# Substitutions in an antibody Fv against a SirA family protein

The target is a SirA family protein from Pseudomonadota: MAEYTLDARRLLCPLPVIRVQTRVAELMPGDTLRVHCTDPGALLDIPAWCRVHGHRVLESHQDAGEVSLVILIQTNEATTR

The starting Fv, with VH and VL each numbered sequentially, is: VH: QVQLVESGGGLVQPGGSLRLSCAASGLTFRRSGMNWVRQAPGKGLEWVSVIYPNGRTNYADSVKGRFTISRHNSKNTLYLEMNSLRPEDTAVYYCARGSLNLQDGMDVWGQGTTVTVSS VL: DIQLTQSPSSLSASVGDRVTITCQASQDIYLELNWYQQKPGKAPKLLIYDADRLATGVPSRFSASGSGTDFTFTISSLQPEDIATYYCQHYDSSGGTVVTFGGGTKVEIK

Structure prediction before any mutation:
Amino acid sequence: MAEYTLDARRLLCPLPVIRVQTRVAELMPGDTLRVHCTDPGALLDIPAWCRVHGHRVLESHQDAGEVSLVILIQTNEATTR
Amino acid sequence: QVQLVESGGGLVQPGGSLRLSCAASGLTFRRSGMNWVRQAPGKGLEWVSVIYPNGRTNYADSVKGRFTISRHNSKNTLYLEMNSLRPEDTAVYYCARGSLNLQDGMDVWGQGTTVTVSS
Amino acid sequence: DIQLTQSPSSLSASVGDRVTITCQASQDIYLELNWYQQKPGKAPKLLIYDADRLATGVPSRFSASGSGTDFTFTISSLQPEDIATYYCQHYDSSGGTVVTFGGGTKVEIK
């Protein structure tokens, strides 16, 4: 199990969730991804995306104009080999 | 000490095959995006291929179908199998770690191994 | 595919000069741009990631800025050890995973 960080600050919706989608497709089930955002729409978009794709939001926090979420990756993406 | 060391370069005829290796030490190999980047003599850098922690791969259009990237996590070794080689594949081949926390920034590079494709 | 155009292709400057290099993307790439230094006979070294963030251990005379299509890399006071070719580099975080380098800018001392 590995822990990763994704900095999506300074990006407006839908870019934070698109960056999350791309990174999650490169990682393994059991890995966690901590995402840092400034667009509050990420609190809606990222959990919704996770719910549809079978990933779990472990934490979410909003403070002083910043948002962070921790995603547990639970589904395996097909390899491109 | 974080190191990548390429090997397996050499002289090969057009249409030939070659397998490059990249040995990694002092880094968490299996948790990184691992890349091959090449540089033809006197030219700029050209990205070739990447393999991610979950085994997902991608290739530059110029090598797609001819080159195969792979890795052996327990040996901390990255490979590039090159088939149907052409003179334009002549280059120094570097392996590079893409740090997933640095927006895939390649923060560790090997010294390179030279591949020459000519008659 | 994203095209990166670096300007100038080469330059000469004196020690202590401010050096500015530009990289122009063929379409909006947001902040998805890194900068590398390659000294003669050496492998490249990451200097800047995500448009303007300095990599660990990189001297503070190096900086960068930009977003969208226009990016700038600056050496505030050129040093002899900064003789190198500098490359901008893009990666596509929207799903393509295509990596592109600019053509490079060779920096020499007068």

All structures and outcomes below are computed predictions, unverified by experiment.

## VH T57S / VL G95S

Where is this variant predicted to land relative to the starting design?

Below it. VL G95 hydrogen-bonds to target T22 through its backbone, whereas serine makes no lasting contact. VH position 57 also stops grazing target R81. The lost bond is a plausible cause, but neither substitution is tested alone.

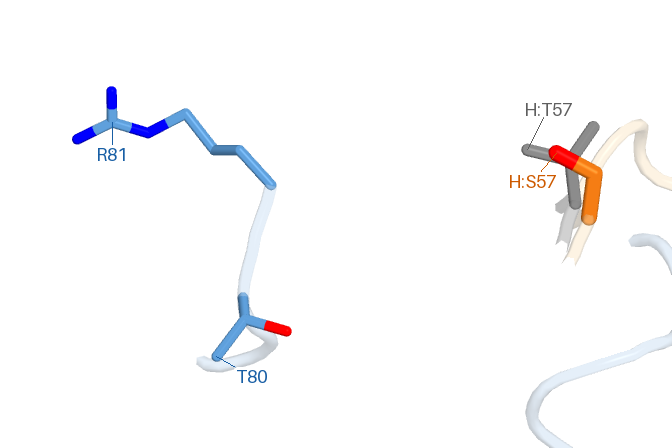
VH T57S, with the old side chain gray, the new one orange, and target T80 and R81 blue. Throughout, dashed lines are the polar contacts of just the one model drawn; the description keeps to bonds found in a majority of the models.

## VH N54F/G55R / VL S94A

True or false: this variant would cost the binder some predicted binding.

True, a great deal. VH N54 hydrogen-bonds to the backbone of target A25, E26 and L27, where a helix ends, and rests against E26 through M28. VH G55 and VL S94 only skim the target. Phenylalanine cannot supply asparagine's side-chain bonds, which may explain why the variant cannot be reliably placed.

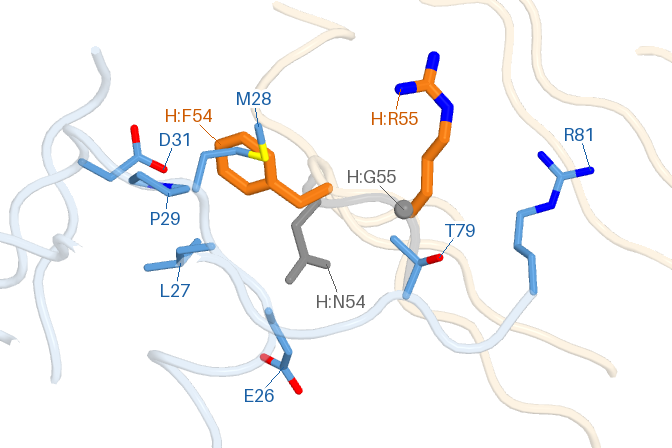
VH N54F/G55R laid onto the earlier pose, near target E26, L27, M28 and R81.

## VH N54T

What is the predicted consequence for binding?

Decline. The drop is large, and the binding geometry becomes uncertain. Threonine is polar but shorter and branched, so it probably cannot reach the backbone of target A25 and L27 as asparagine's amide does.

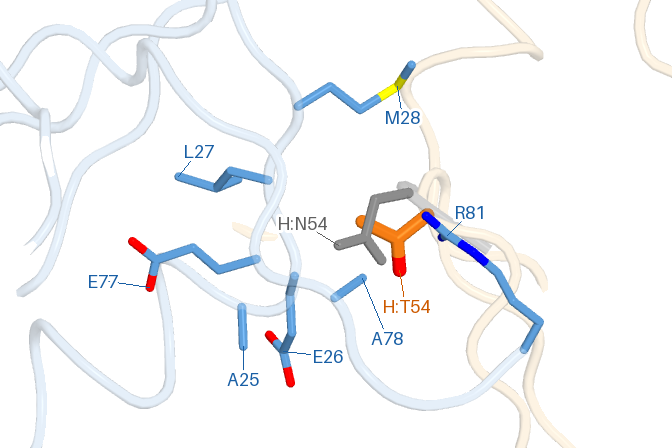
VH N54T beside target A25, E26, L27 and M28.

## VH Y52L / VL Y30F/L31Y

Would this variant be expected to raise or lower binding relative to the starting design?

Lower it, most likely. All three positions keep their packing partners, target E26, L15 and R10 respectively, and both VL rings add target L11. However, VL D50 loses its salt bridge to target R19, and VH R31 its hydrogen bond to target M1. The added packing apparently does not compensate.

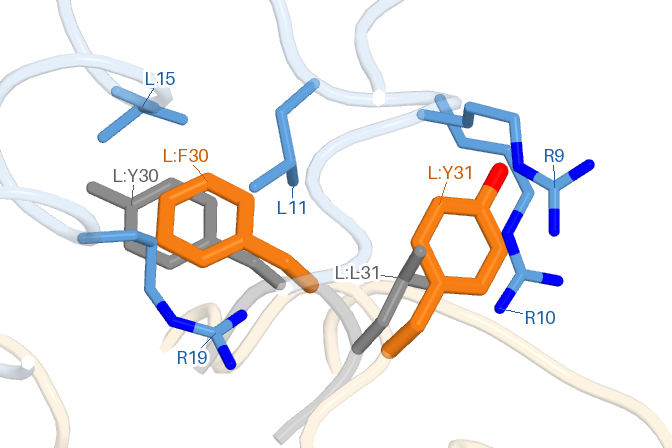
VL Y30F/L31Y with target R10, L11, L15 and R19.

## VH Y52D

Where should this variant land against the best design so far, still the starting one?

Far below it. VH Y52 lies against target E26, but with aspartate no dependable complex emerges. The substitution removes a broad ring and puts a negative charge near a glutamate, and both probably hurt.

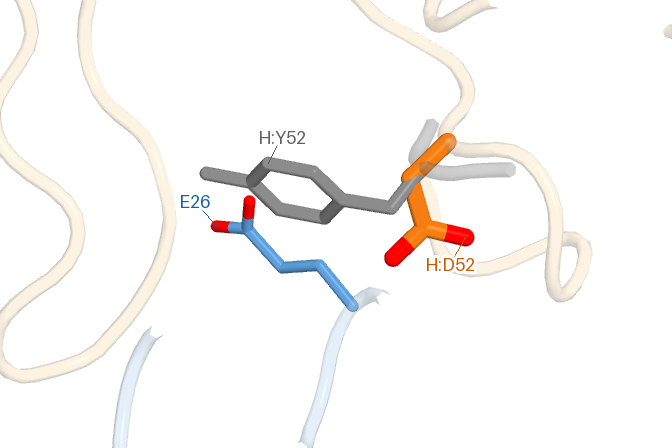
VH Y52D beside target E26.

## VH Y52F / VL L31I

True or false: these substitutions would weaken modelled binding.

True, binding is predicted to fall. Phenylalanine still meets target E26, and isoleucine keeps target R10 while adding L11. Elsewhere, VH R31 loses its hydrogen bonds to target M1 and Y4. Either the missing tyrosine hydroxyl or isoleucine's different branching could be responsible.

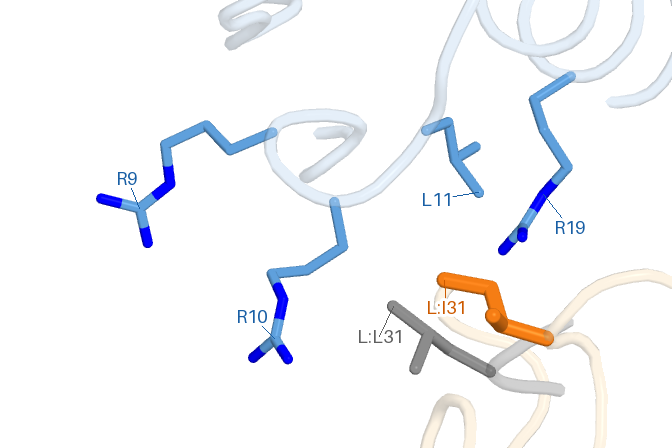
VL L31I with target R9, R10, L11 and R19.

## VH Y52G/L100Q

Which word describes the expected effect on binding?

Decline. It is steep, and the Fv has no clear placement. Glycine removes the ring that covers target E26, while glutamine puts a polar amide where VH L100 nestles against target Y4 and R23. Both plausibly sacrifice nonpolar packing.

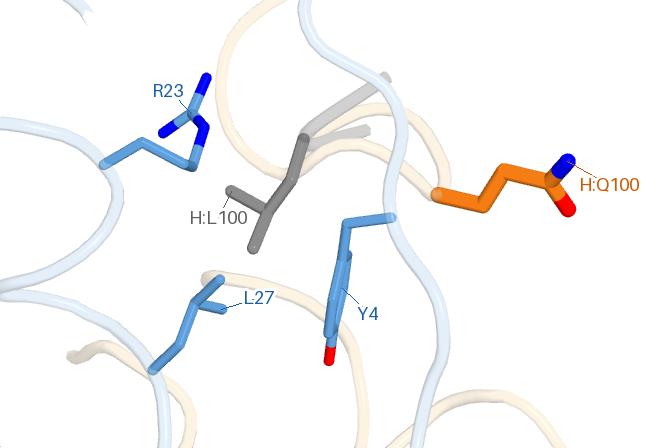
VH L100Q laid onto the earlier pose, with target Y4, R23 and L27.

## VL Y91W

Would this substitution be expected to raise or lower binding?

Neither; it would likely leave binding about the same. Both rings merely brush target R19, so the larger one seems to add little. VH R31 loses its bond to target M1 without evident cost. The starting design stays.

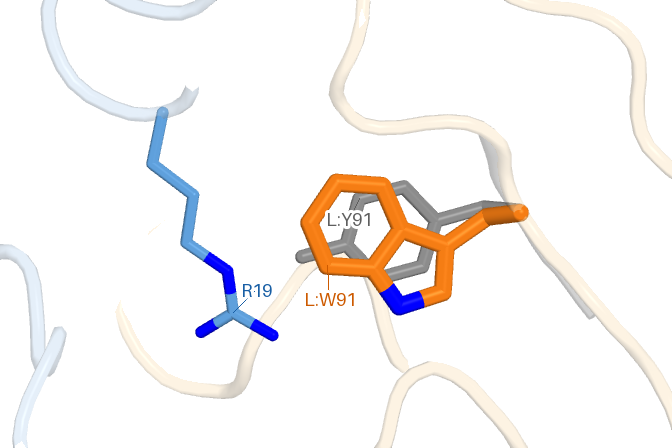
VL Y91W beside target R19.

## VL S93G/S94R

Where does the prediction put this variant relative to the best design so far?

Above it, and both substitutions are carried forward. VL position 93 keeps its backbone hydrogen bond to target T22. Where VL S94 hardly reaches the helix, arginine lies along target I18 and adds a backbone bond to T22. This may outweigh the lost salt bridge between VL D50 and target R19.

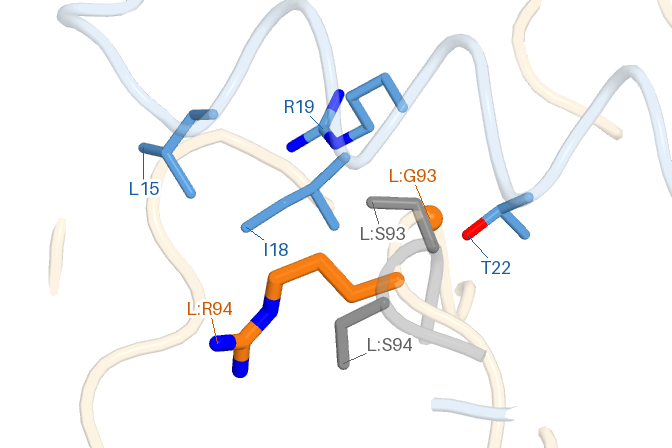
VL S93G/S94R with target L15, I18, R19 and T22.

## VH Y52D/L100A / VL G95S

True or false: this variant would give up some computed binding.

True, and by a wide margin. No trustworthy arrangement is found. VH Y52D, beside target E26, is already damaging alone, and alanine is probably too small to replace leucine against target Y4 and R23. VL G95 now only grazes target T22, so serine's share is unclear.

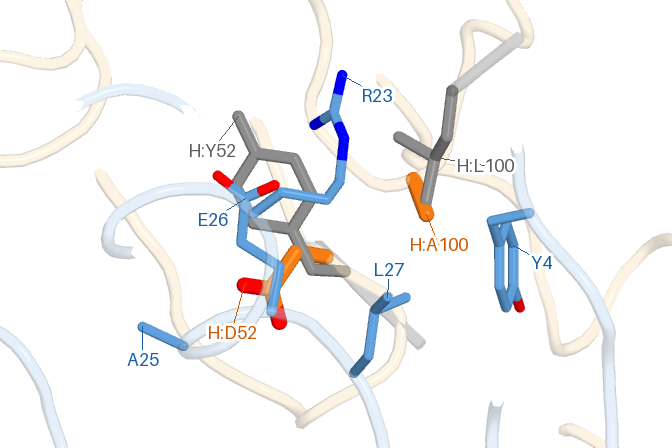
VH Y52D/L100A laid onto the earlier pose, with target Y4, R23 and E26.

## VH L100E / VL D50T/G93S

What verdict sums up the modelled change in binding?

Decline. The loss is large and leaves the new contacts unresolved. Glutamate brings charge into leucine's site at target Y4 and R23, while threonine cannot keep the salt bridge from VL D50 to target R10. VL G93S merely restores a serine that also bonds to target T22, making it the least likely cause.

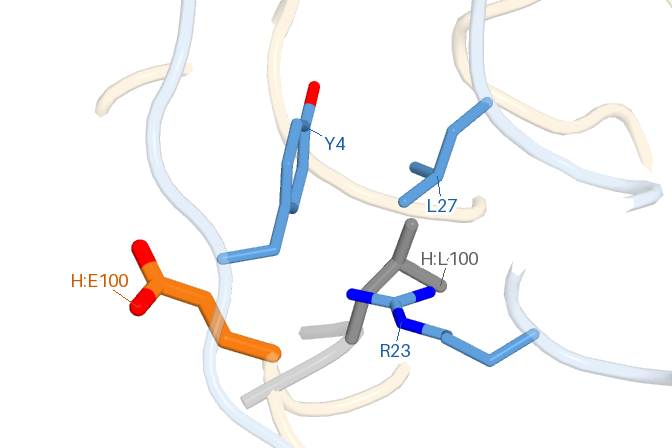
VH L100E with target Y4, R23 and L27.

## VH R56K / VL E32D/G93F

Relative to the best design so far, is binding expected to rise or fall?

Rise, most likely, and all three substitutions are kept. VL F93 retains the backbone bond to target T22 and spreads its ring over L15, I18 and R19, although VL R94 loses its hold on that helix. VL D32 keeps glutamate's salt bridge to target R19 without its packing, and VH position 56 remains peripheral. Covering the helix's nonpolar face is a plausible source of the gain, but no variant isolates it.

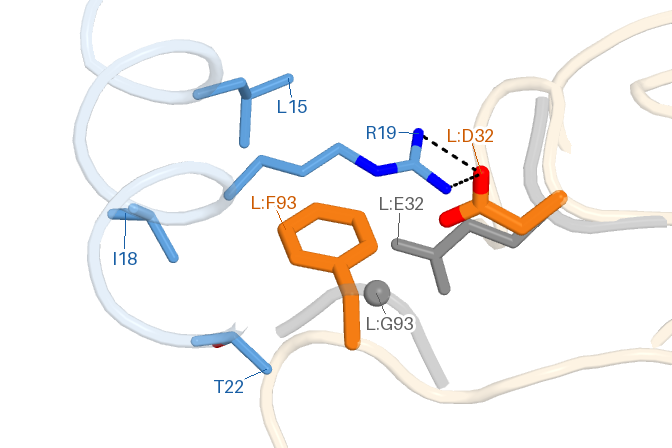
VL E32D/G93F with target L15, I18, R19 and T22.

## VH K56R / VL D52N/Y91L

Where is this variant predicted to stand against the best design so far?

Far below it, with no convincing fit to the target. Neutral asparagine cannot preserve the salt bridge from VL D52 to target R10. Leucine cannot form the hydrogen bond that VL Y91 now makes to target E26. Either loss may matter more than restoring arginine at VH position 56, which scarcely meets the target.

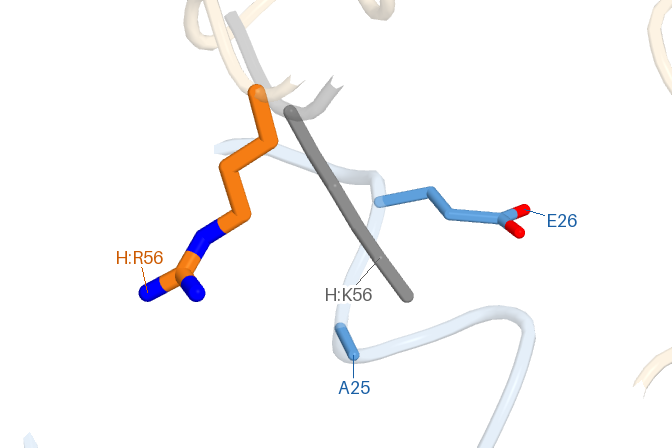
VH K56R laid onto the earlier pose, near target A25 and E26.

## VH F29I

True or false: this substitution would cost the binder some predicted binding.

False; it is predicted to gain binding, and the substitution is carried forward. Neither side chain steadily touches the target. Elsewhere, VH R31 loses packing against target Y4, and VH Q103 its hydrogen bond to target R19. The contacts do not explain the gain.

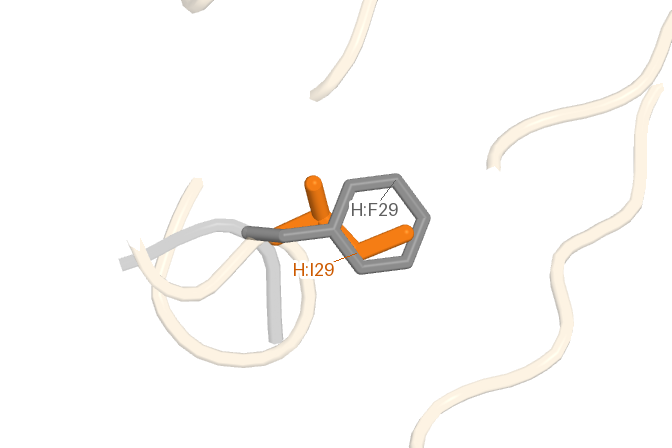
VH F29I, with no target residue close enough to draw.

## VH Y52S/L100R

How does predicted binding respond?

Decline. The fall is large. Serine still touches target E26, but offers less surface than tyrosine. Arginine keeps target Y4 yet loses leucine's packing and backbone bond with R23, perhaps through charge repulsion. VL F93 also slips from target L15 and I18 toward T22.

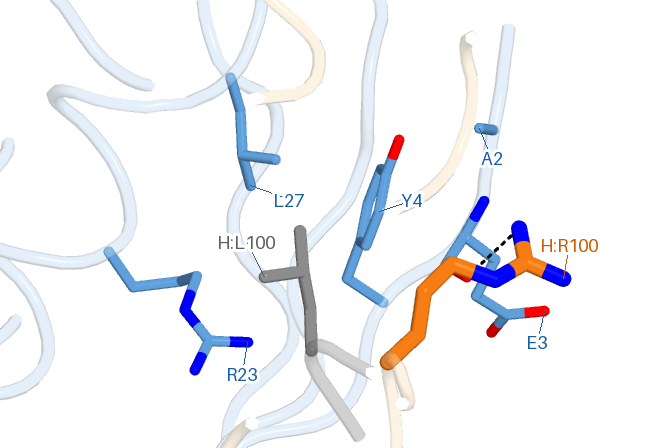
VH L100R with target E3, Y4, R23 and L27.

## VH L100N

Would this substitution be expected to raise or lower binding against the best design so far?

Lower it, most likely by a lot. Leucine rests against target Y4 and R23, whereas asparagine only skims E3, Y4 and T5. VH N101 loses its bond to target T5, and VH D104 its salt bridge to target R23. This suggests that the nonpolar leucine anchors the surrounding CDR-H3 loop.

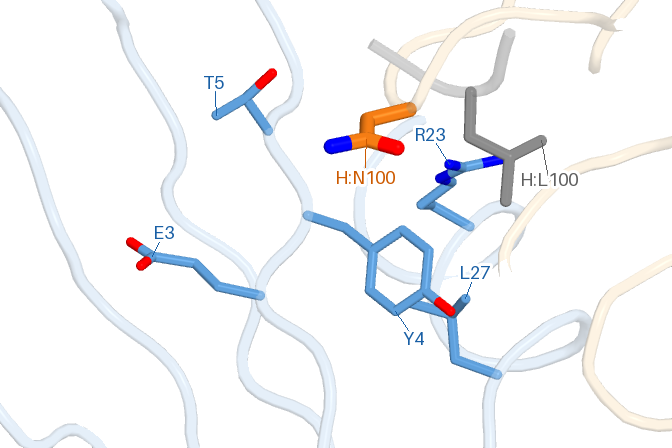
VH L100N with target E3, Y4, T5 and R23.

## VH F29I/R56K / VL E32D/S93F/S94R

The best design overall carries these substitutions and is predicted to bind far better than the start, with a confidently modelled interface.

Its sequence is: VH: QVQLVESGGGLVQPGGSLRLSCAASGLTIRRSGMNWVRQAPGKGLEWVSVIYPNGKTNYADSVKGRFTISRHNSKNTLYLEMNSLRPEDTAVYYCARGSLNLQDGMDVWGQGTTVTVSS VL: DIQLTQSPSSLSASVGDRVTITCQASQDIYLDLNWYQQKPGKAPKLLIYDADRLATGVPSRFSASGSGTDFTFTISSLQPEDIATYYCQHYDFRGGTVVTFGGGTKVEIK

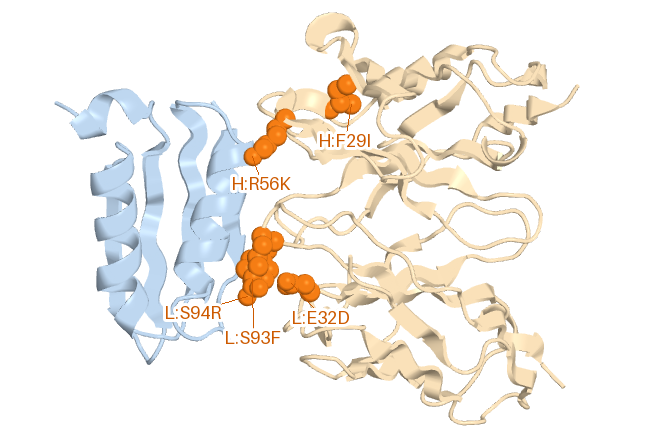
The final complex, with the target pale blue, the binder pale orange and side chains that differ from the start as orange spheres.

## What this target wants from a binder

In VH, the predictions favor asparagine at 54 to bond with the target backbone at the helix end, tyrosine at 52 against target E26, and leucine at 100 against target Y4 and R23. Every variant that alters one of these fares worse. Isoleucine at VH 29 helps without direct contact.

In VL, the favored design lays a phenylalanine at 93 across target L15, I18 and R19. It also meets the target's arginines with acids, pairing VL D32 with R19, and VL D50 and D52 with R10. These preferences are less certain because they come from combined substitutions.

The predictions argue against an acid at VH 52, replacing the amide at VH 54, and polar or charged residues at VH 100. More tentatively, they discourage neutralizing VL D50 or D52, serine at VL 95, and trading polar contacts for extra packing on target L11.